Notes on a nanobody for the loop-flanked helical face of YciE

The site on this target sets two chemical demands at once. Nonpolar helix side chains call for greasy contact, while polar side chains and exposed backbone groups beside them need hydrogen-bonding partners. A basic patch nearby complicates the placement of charge. The target is the ferritin-like metal-binding protein YciE from Chryseolinea, possibly a single domain of it, and the binder is a nanobody. All structures and outcomes here were computed, not measured, and real binding may differ.

Target sequence: MKYNINSLEEALVVELGTLYQAEAKLKEGLSKMTAIIHSARLRDILKRYLESCDPKRTKIDRVFSYLNREPRSCHTHVVDELINELYNRVQYAHDPAVLDHVFVGELLRISQYKASAYEASLNYVETLGLETPAALLETIVHWEKNNERELLELFFHEWTEERVLL

Starting nanobody sequence: QVQLVESGGGSAQPGGSLRLSCAVSGSIDNLLRVGWFRQAPGKQRELVARILVPVDNANYADSVKGRFTISRDNGWNTVYLQSNSLKPEDSAVYYCNVETRNRAANRIDSYWGQGTQVTVSS

The two are predicted to dock like this:
Amino acid sequence: MKYNINSLEEALVVELGTLYQAEAKLKEGLSKMTAIIHSARLRDILKRYLESCDPKRTKIDRVFSYLNREPRSCHTHVVDELINELYNRVQYAHDPAVLDHVFVGELLRISQYKASAYEASLNYVETLGLETPAALLETIVHWEKNNERELLELFFHEWTEERVLL
Amino acid sequence: QVQLVESGGGSAQPGGSLRLSCAVSGSIDNLLRVGWFRQAPGKQRELVARILVPVDNANYADSVKGRFTISRDNGWNTVYLQSNSLKPEDSAVYYCNVETRNRAANRIDSYWGQGTQVTVSS
């Protein structure tokens, strides 16, 4: 796969093409993790996050339609490695509470990566003056930021008050 | 309770192959991890290969990557270790290990087989 990034439109196409594939890989890669994690609240957050993957892909398709472009097959090296690291870290966690903490830490990294990438895409469409694509991407950015907020609240507020040093 | 019975151990020449099997019976509805460990005389037990069951993802010790393959049947009633390109340093007692999630007790339970000897001639 070759890229030429000589314009903001090409930067947008590459970024959204990568995110398009990443959403599918994330849904597939994490769909059964509810069987592993202990916290009911974390399971609910994960389920809702994965359920949002297909709506995000639909909005990306709409942006490509506005550009009169097709999504290309793109490498997803960053998301692939983040998912693999999540699997590896979970393999070494033997205590249920520790496993949940490790999972949230890795899921937060995935969420923050995607949020940053969608924000870059939003900047590109705004700079290009594309109002309908901007509205579509603003919605996705809001969803990613809300997921990040839920994870941070769980991680730094709810669990910190219950944490006991070993 | 989970019961584990290993088989397939024995002697091999360097470069040879052995296929280890672990029959898994009992309460297997909540399998978390299944795998193989080994212990050579005077050494600590070490991980060889393990599957994170819900996502069917295999992890290997660096010393066996590319030579050993962990697998299972569709029902998770048998776990296999295909051990190729065997070396003298692979000689050890190989143990099957299964971990299950006990949600009621908020615990991960670990079960071990009795082990099967693998001996690779030097």

Residues are numbered sequentially along each chain. In the starting model, binder CDR1 placed leucine 32 against target Ile36, and the side chain of arginine 33 hydrogen-bonded to the backbone of target Val90 and Ala93. CDR2 covered the helix around target Tyr87 and Gln91, with arginine 50 bonded to the Gln91 backbone. CDR3 reached target Thr34 through His38, and arginine 103 sat close to the like-charged Arg43.

The first design carried asparagine 57 to phenylalanine, in CDR2, and its predicted binding was improved. Asparagine had touched target Tyr87; phenylalanine also reached Asn84 and Asn88, and residue 57 kept its backbone hydrogen bond to Gln91. The larger aromatic surface probably helped. Phenylalanine 57 entered the parent sequence.

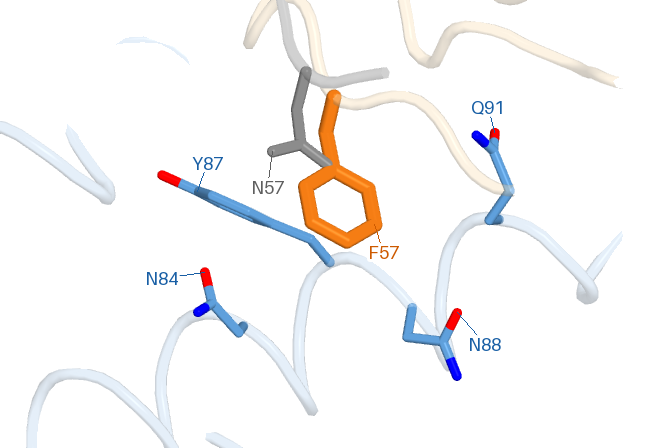
Asparagine 57 to phenylalanine, with the old side chain in gray, the new one in orange and target residues Asn84, Tyr87, Asn88 and Gln91 in blue. Here and below, any dashes link polar atoms that lie close in one sampled model; some don't hold up in repeat predictions, and the text doesn't count them.

The next design combined leucine 32 to glutamate, glutamate 99 to aspartate, arginine 103 to tyrosine and isoleucine 108 to tyrosine. It scored below the parent. Glutamate 32 still touched target Ile36, and tyrosine 108 kept its contacts with His94 and Pro96. Tyrosine 103 bonded to the Ala35 backbone instead of Thr34's, while aspartate 99 lost a slight contact with His94. A charged group against Ile36 may have been a poor match, but the four effects cannot be separated. The parent stayed as it was.

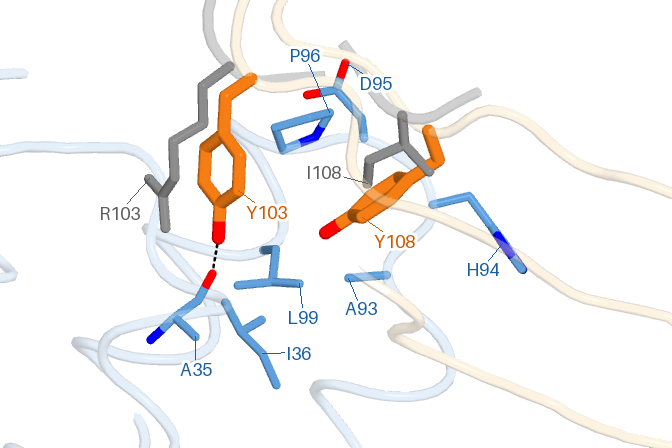
Isoleucine 108 to tyrosine and arginine 103 to tyrosine, with target residues Ala35, Ile36, Ala93, His94, Asp95, Pro96 and Leu99.

Leucine 32 to methionine, tested alone in CDR1, was favored by the calculation and was carried forward. Both side chains lay against target Ile36. Elsewhere, binder arginine 33 gained contact with Gln91 and leucine 52 with Met33. Methionine's flexibility may have suited this nonpolar spot, though the direct contact hardly changed.

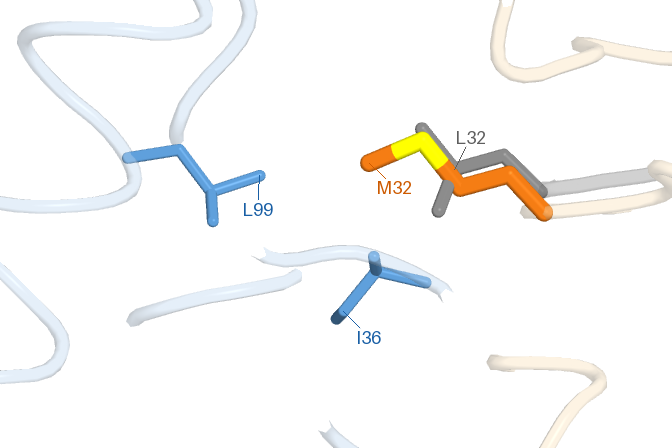
Leucine 32 to methionine, with target residues Ile36 and Leu99.

Glutamate 99 to leucine, in CDR3, sharply reduced predicted binding, so glutamate was retained. It had made only a slight contact with target His94, and leucine made no steady one. The larger change was at binder arginine 33, which lost its hydrogen bonds to the backbone of Val90 and Ala93. Losing a negative charge may have mattered, but the direct contacts do not explain so large a drop.

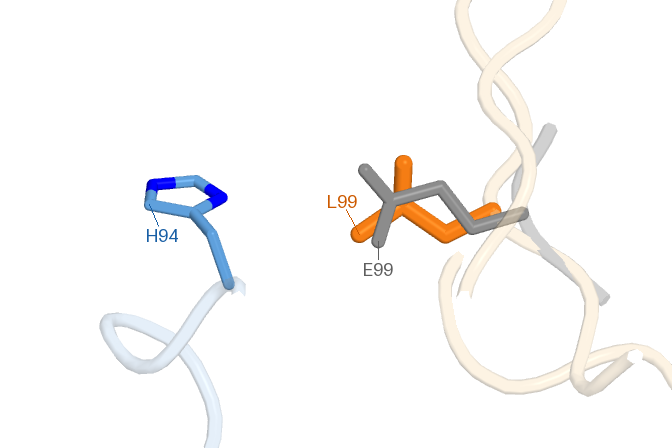
Glutamate 99 to leucine, with target residue His94.

Leucine 52 to methionine, in CDR2, was disfavored by the calculation. Methionine kept leucine's contacts with target Met33, Ile36, Tyr87 and Gln91 but lost Val90. Arginine 103 also lost its bond to the Ala35 backbone, and arginine 101 came close to the like-charged Arg43. The different side-chain shape probably fitted less well here, and leucine 52 remained.

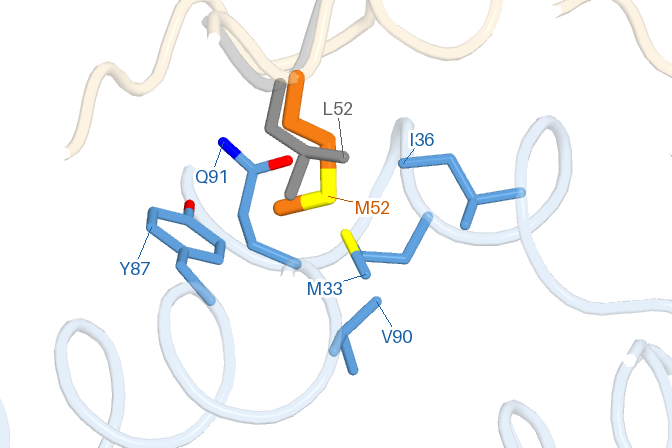
Leucine 52 to methionine, with target residues Met33, Ile36, Tyr87, Val90 and Gln91.

Arginine 101 to leucine, in CDR3, improved predicted binding and joined the parent sequence. Arginine had bonded to the Ile36 backbone and to His38, and had touched Ile36, His38 and Pro96. Leucine gave up those hydrogen bonds but stayed against Ile36 and Pro96. A nonpolar side chain plausibly suits those two neighbors better.

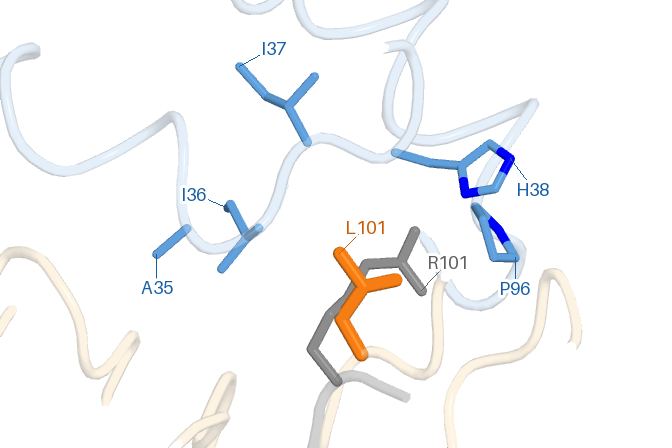
Arginine 101 to leucine, with target residues Ala35, Ile36, Ile37, His38 and Pro96.

Arginine 103 to glutamine, also in CDR3, scored below the parent and was not kept. The arginine side chain had bonded to the backbone of target Thr34, Ala35 and Ile37 and touched His38 and Arg43. Glutamine retained only the Ile37 bond. Being shorter and uncharged, it probably could not replace the full set, even with the like charge near Arg43 removed.

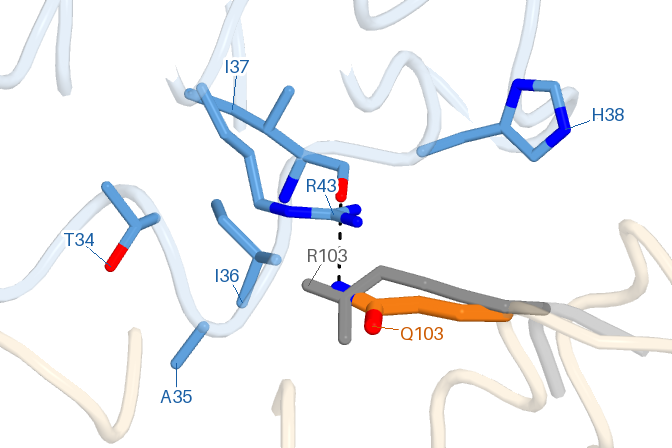
Arginine 103 to glutamine, with target residues Thr34, Ala35, Ile36, Ile37, His38 and Arg43.

With arginine 103 to leucine, predicted binding was again reduced. Leucine still touched target His38 but lost all three of arginine's bonds to the backbone. The likely reason is simple: its side chain cannot form hydrogen bonds. Arginine 103 stayed.

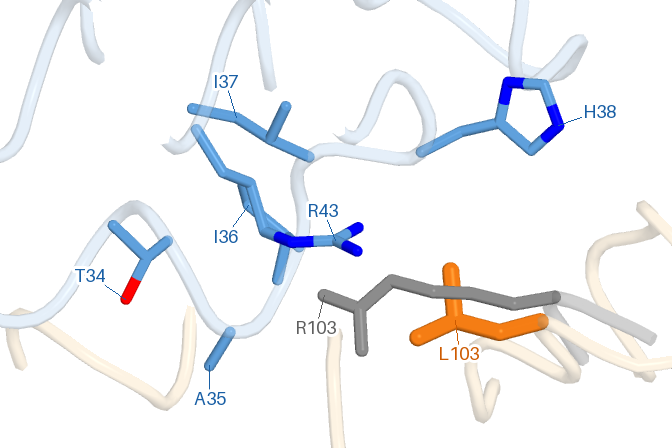
Arginine 103 to leucine, with target residues Thr34, Ala35, Ile36, Ile37, His38 and Arg43.

Arginine 50 to glutamate, in CDR2, caused a large loss in predicted binding, and the model could not place the binder reliably. Arginine had bonded to the backbone of target Gln91 and rested against that residue. Reversing the charge probably removed a suitable partner, but no trustworthy new contacts exist to test this. The parent was unchanged.

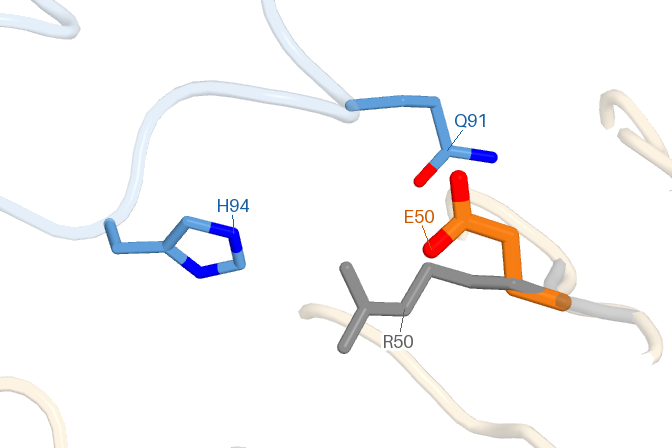
Arginine 50 to glutamate, laid onto the earlier design's pose, with target residues Gln91 and His94.

Arginine 103 to aspartate scored below the parent too. Aspartate formed a salt bridge with target Arg43 and a hydrogen bond to His38, but arginine's bonds to the backbone of Thr34, Ala35 and Ile37 disappeared. The new charge pairing apparently did not make up for them, and arginine was kept again.

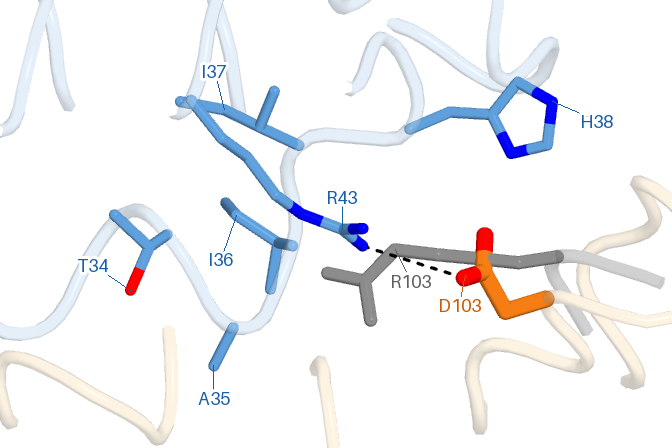
Arginine 103 to aspartate, with target residues Thr34, Ala35, Ile36, Ile37, His38 and Arg43.

Methionine 32 to phenylalanine was disfavored, although the new side chain touched target Val90 and Leu99 as well as Ile36. In CDR3, leucine 101 lost Pro96, arginine 103 lost its contact with His38, and asparagine 106 lost its hydrogen bond to His38. The bulkier ring may have gained local contact at CDR3's expense. Methionine 32 remained.

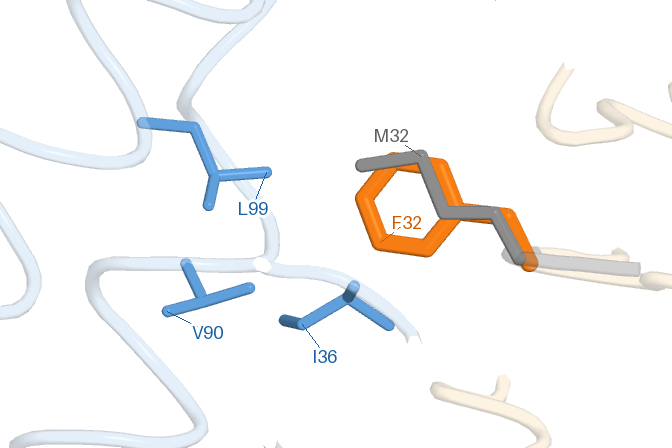
Methionine 32 to phenylalanine, with target residues Ile36, Val90 and Leu99.

Another design joined asparagine 30 to arginine, valine 53 to alanine, arginine 103 to glutamine and asparagine 106 to alanine. Its predicted binding was improved, and all four mutations were carried forward. Arginine 30, previously an asparagine without steady contact, bonded to the backbone of target Ala35 and Ile37, though near the like-charged Arg43. Glutamine 103 now bonded to His38, through both backbone and side chain, and to Arg43. Alanine 106 kept contact with His38 but lost asparagine's hydrogen bond, while residue 53 touched nothing steadily before or after. Arginine 30 may have taken over bonds once made by arginine 103, which would fit the weaker result for glutamine 103 alone, but the separate contributions are unknown.

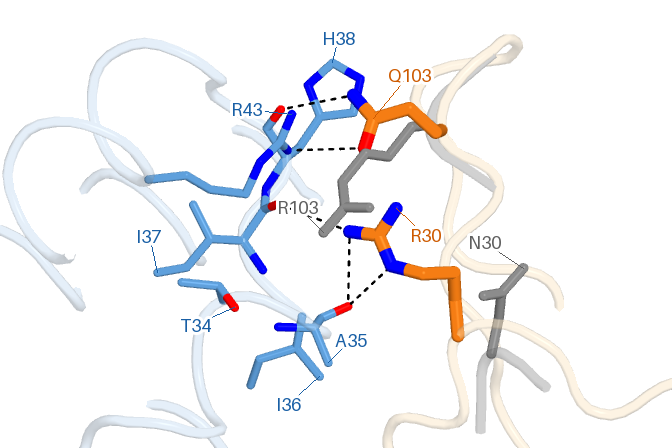
Arginine 103 to glutamine and asparagine 30 to arginine, with target residues Thr34, Ala35, Ile36, Ile37, His38 and Arg43.

Leucine 52 to asparagine sharply reduced predicted binding and left no dependable placement. Leucine had lain against target Tyr87, Val90 and Gln91. A polar side chain was probably a poor substitute in this largely nonpolar contact, and leucine was retained.

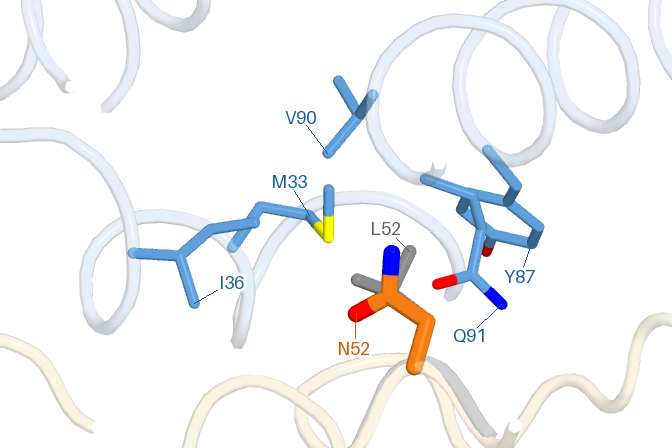
Leucine 52 to asparagine, laid onto the earlier design's pose, with target residues Met33, Ile36, Tyr87, Val90 and Gln91.

Leucine 52 to tryptophan, leucine 101 to tryptophan, arginine 107 to asparagine and isoleucine 108 to valine were then combined. The design scored far below the parent, again without a reliable pose. The two leucines had covered nonpolar parts of the target, and isoleucine 108 had touched His94, Asp95 and Pro96; arginine 107 had only grazed Pro96. Two bulky tryptophans may have been too large, but no single mutation can be blamed. None was kept.

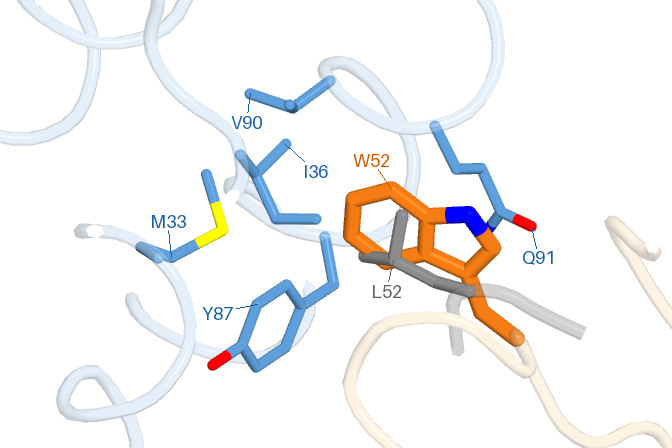
Leucine 52 to tryptophan, with target residues Met33, Ile36, Tyr87, Val90 and Gln91.

The following design carried leucine 31 to phenylalanine, phenylalanine 57 to tyrosine, asparagine 59 to glycine and glutamate 99 to arginine. Predicted binding was greatly reduced, and the pose was unreliable. In the parent, asparagine 59 bonded to target Asn88 and Gln91, phenylalanine 57 covered Tyr87 and Asn88, and leucine 31 and glutamate 99 made only slight contacts. Glycine has no side chain to replace asparagine's bonds, which may be part of the loss. The parent stood.

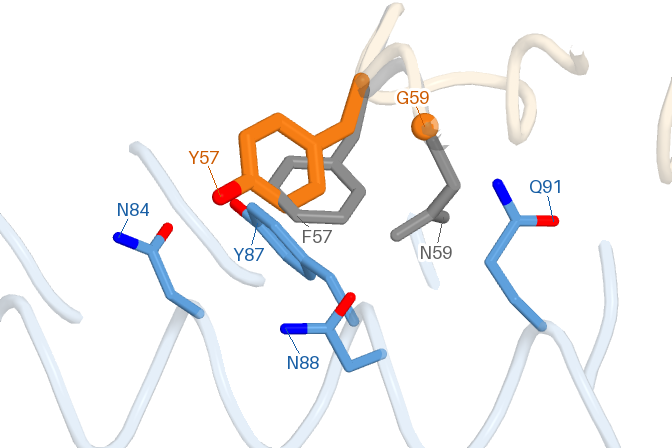
Phenylalanine 57 to tyrosine and asparagine 59 to glycine, laid onto the earlier design's pose, with target residues Asn84, Tyr87, Asn88 and Gln91.

Aspartate 29 to serine, in CDR1, left predicted binding essentially unchanged and was not adopted. Neither side chain touched the target steadily, which fits the result. Neighboring arginine 30 gained a bond to the Thr34 backbone, without visible benefit.

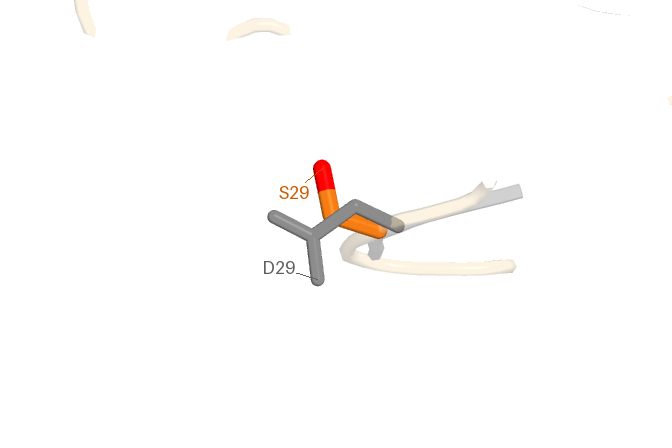
Aspartate 29 to serine, with no target residue close enough to be drawn.

Arginine 33 to tyrosine scored below the parent. Tyrosine kept the bond to the Val90 backbone and the contact with Gln91, but lost the bond to the Ala93 backbone. Phenylalanine 57 and asparagine 59 also lost hydrogen bonds, to Gln91 and Asn88 respectively. Tyrosine's lack of positive charge may have made it a weaker partner here, and arginine 33 remained.

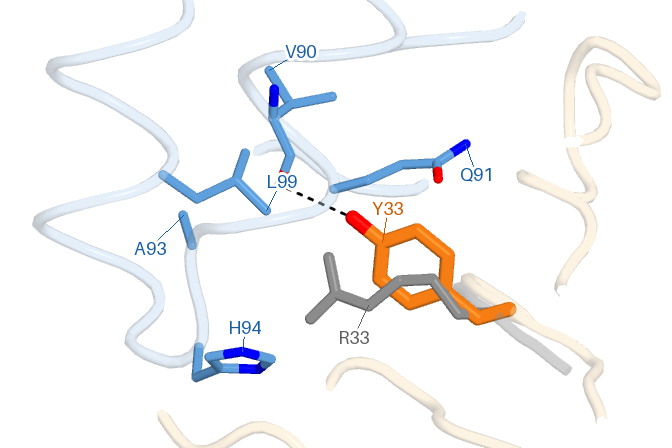
Arginine 33 to tyrosine, with target residues Val90, Gln91, Ala93, His94 and Leu99.

The best design overall was therefore the parent sequence with arginine 30, methionine 32, alanine 53, phenylalanine 57, leucine 101, glutamine 103 and alanine 106. It scored far above the starting nanobody, with a confidently predicted interface.

Final nanobody sequence: QVQLVESGGGSAQPGGSLRLSCAVSGSIDRLMRVGWFRQAPGKQRELVARILAPVDFANYADSVKGRFTISRDNGWNTVYLQSNSLKPEDSAVYYCNVETLNQAAARIDSYWGQGTQVTVSS

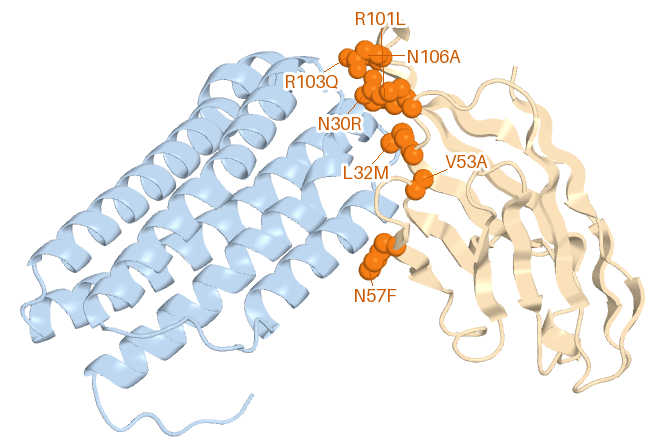
The whole final complex, with the target in pale blue, the binder in pale orange and the side chains that differ from the start as orange spheres.

For this target, the predictions favor a nonpolar core flanked by hydrogen-bonding side chains. Position 52 wants leucine: methionine was weaker and asparagine much worse. Position 32 favors flexible, nonpolar methionine over leucine or phenylalanine, and position 101 favors leucine over arginine against Ile36 and Pro96. At position 57, phenylalanine improved on asparagine; tyrosine was tried only in a failed combination.

Arginines 33 and 50 appear to be important partners for the backbone from Val90 to Ala93, and reversing the charge at 50 should be avoided. Asparagine 59 is worth keeping for its bonds to Asn88 and Gln91, though its loss was never tested alone. Glutamate 99 also merits keeping, despite its slight contact. Position 103 depends on context: arginine beat glutamine, leucine and aspartate individually, yet glutamine was favored alongside arginine 30, alanine 53 and alanine 106. Those four are best treated as a set until they are tested apart.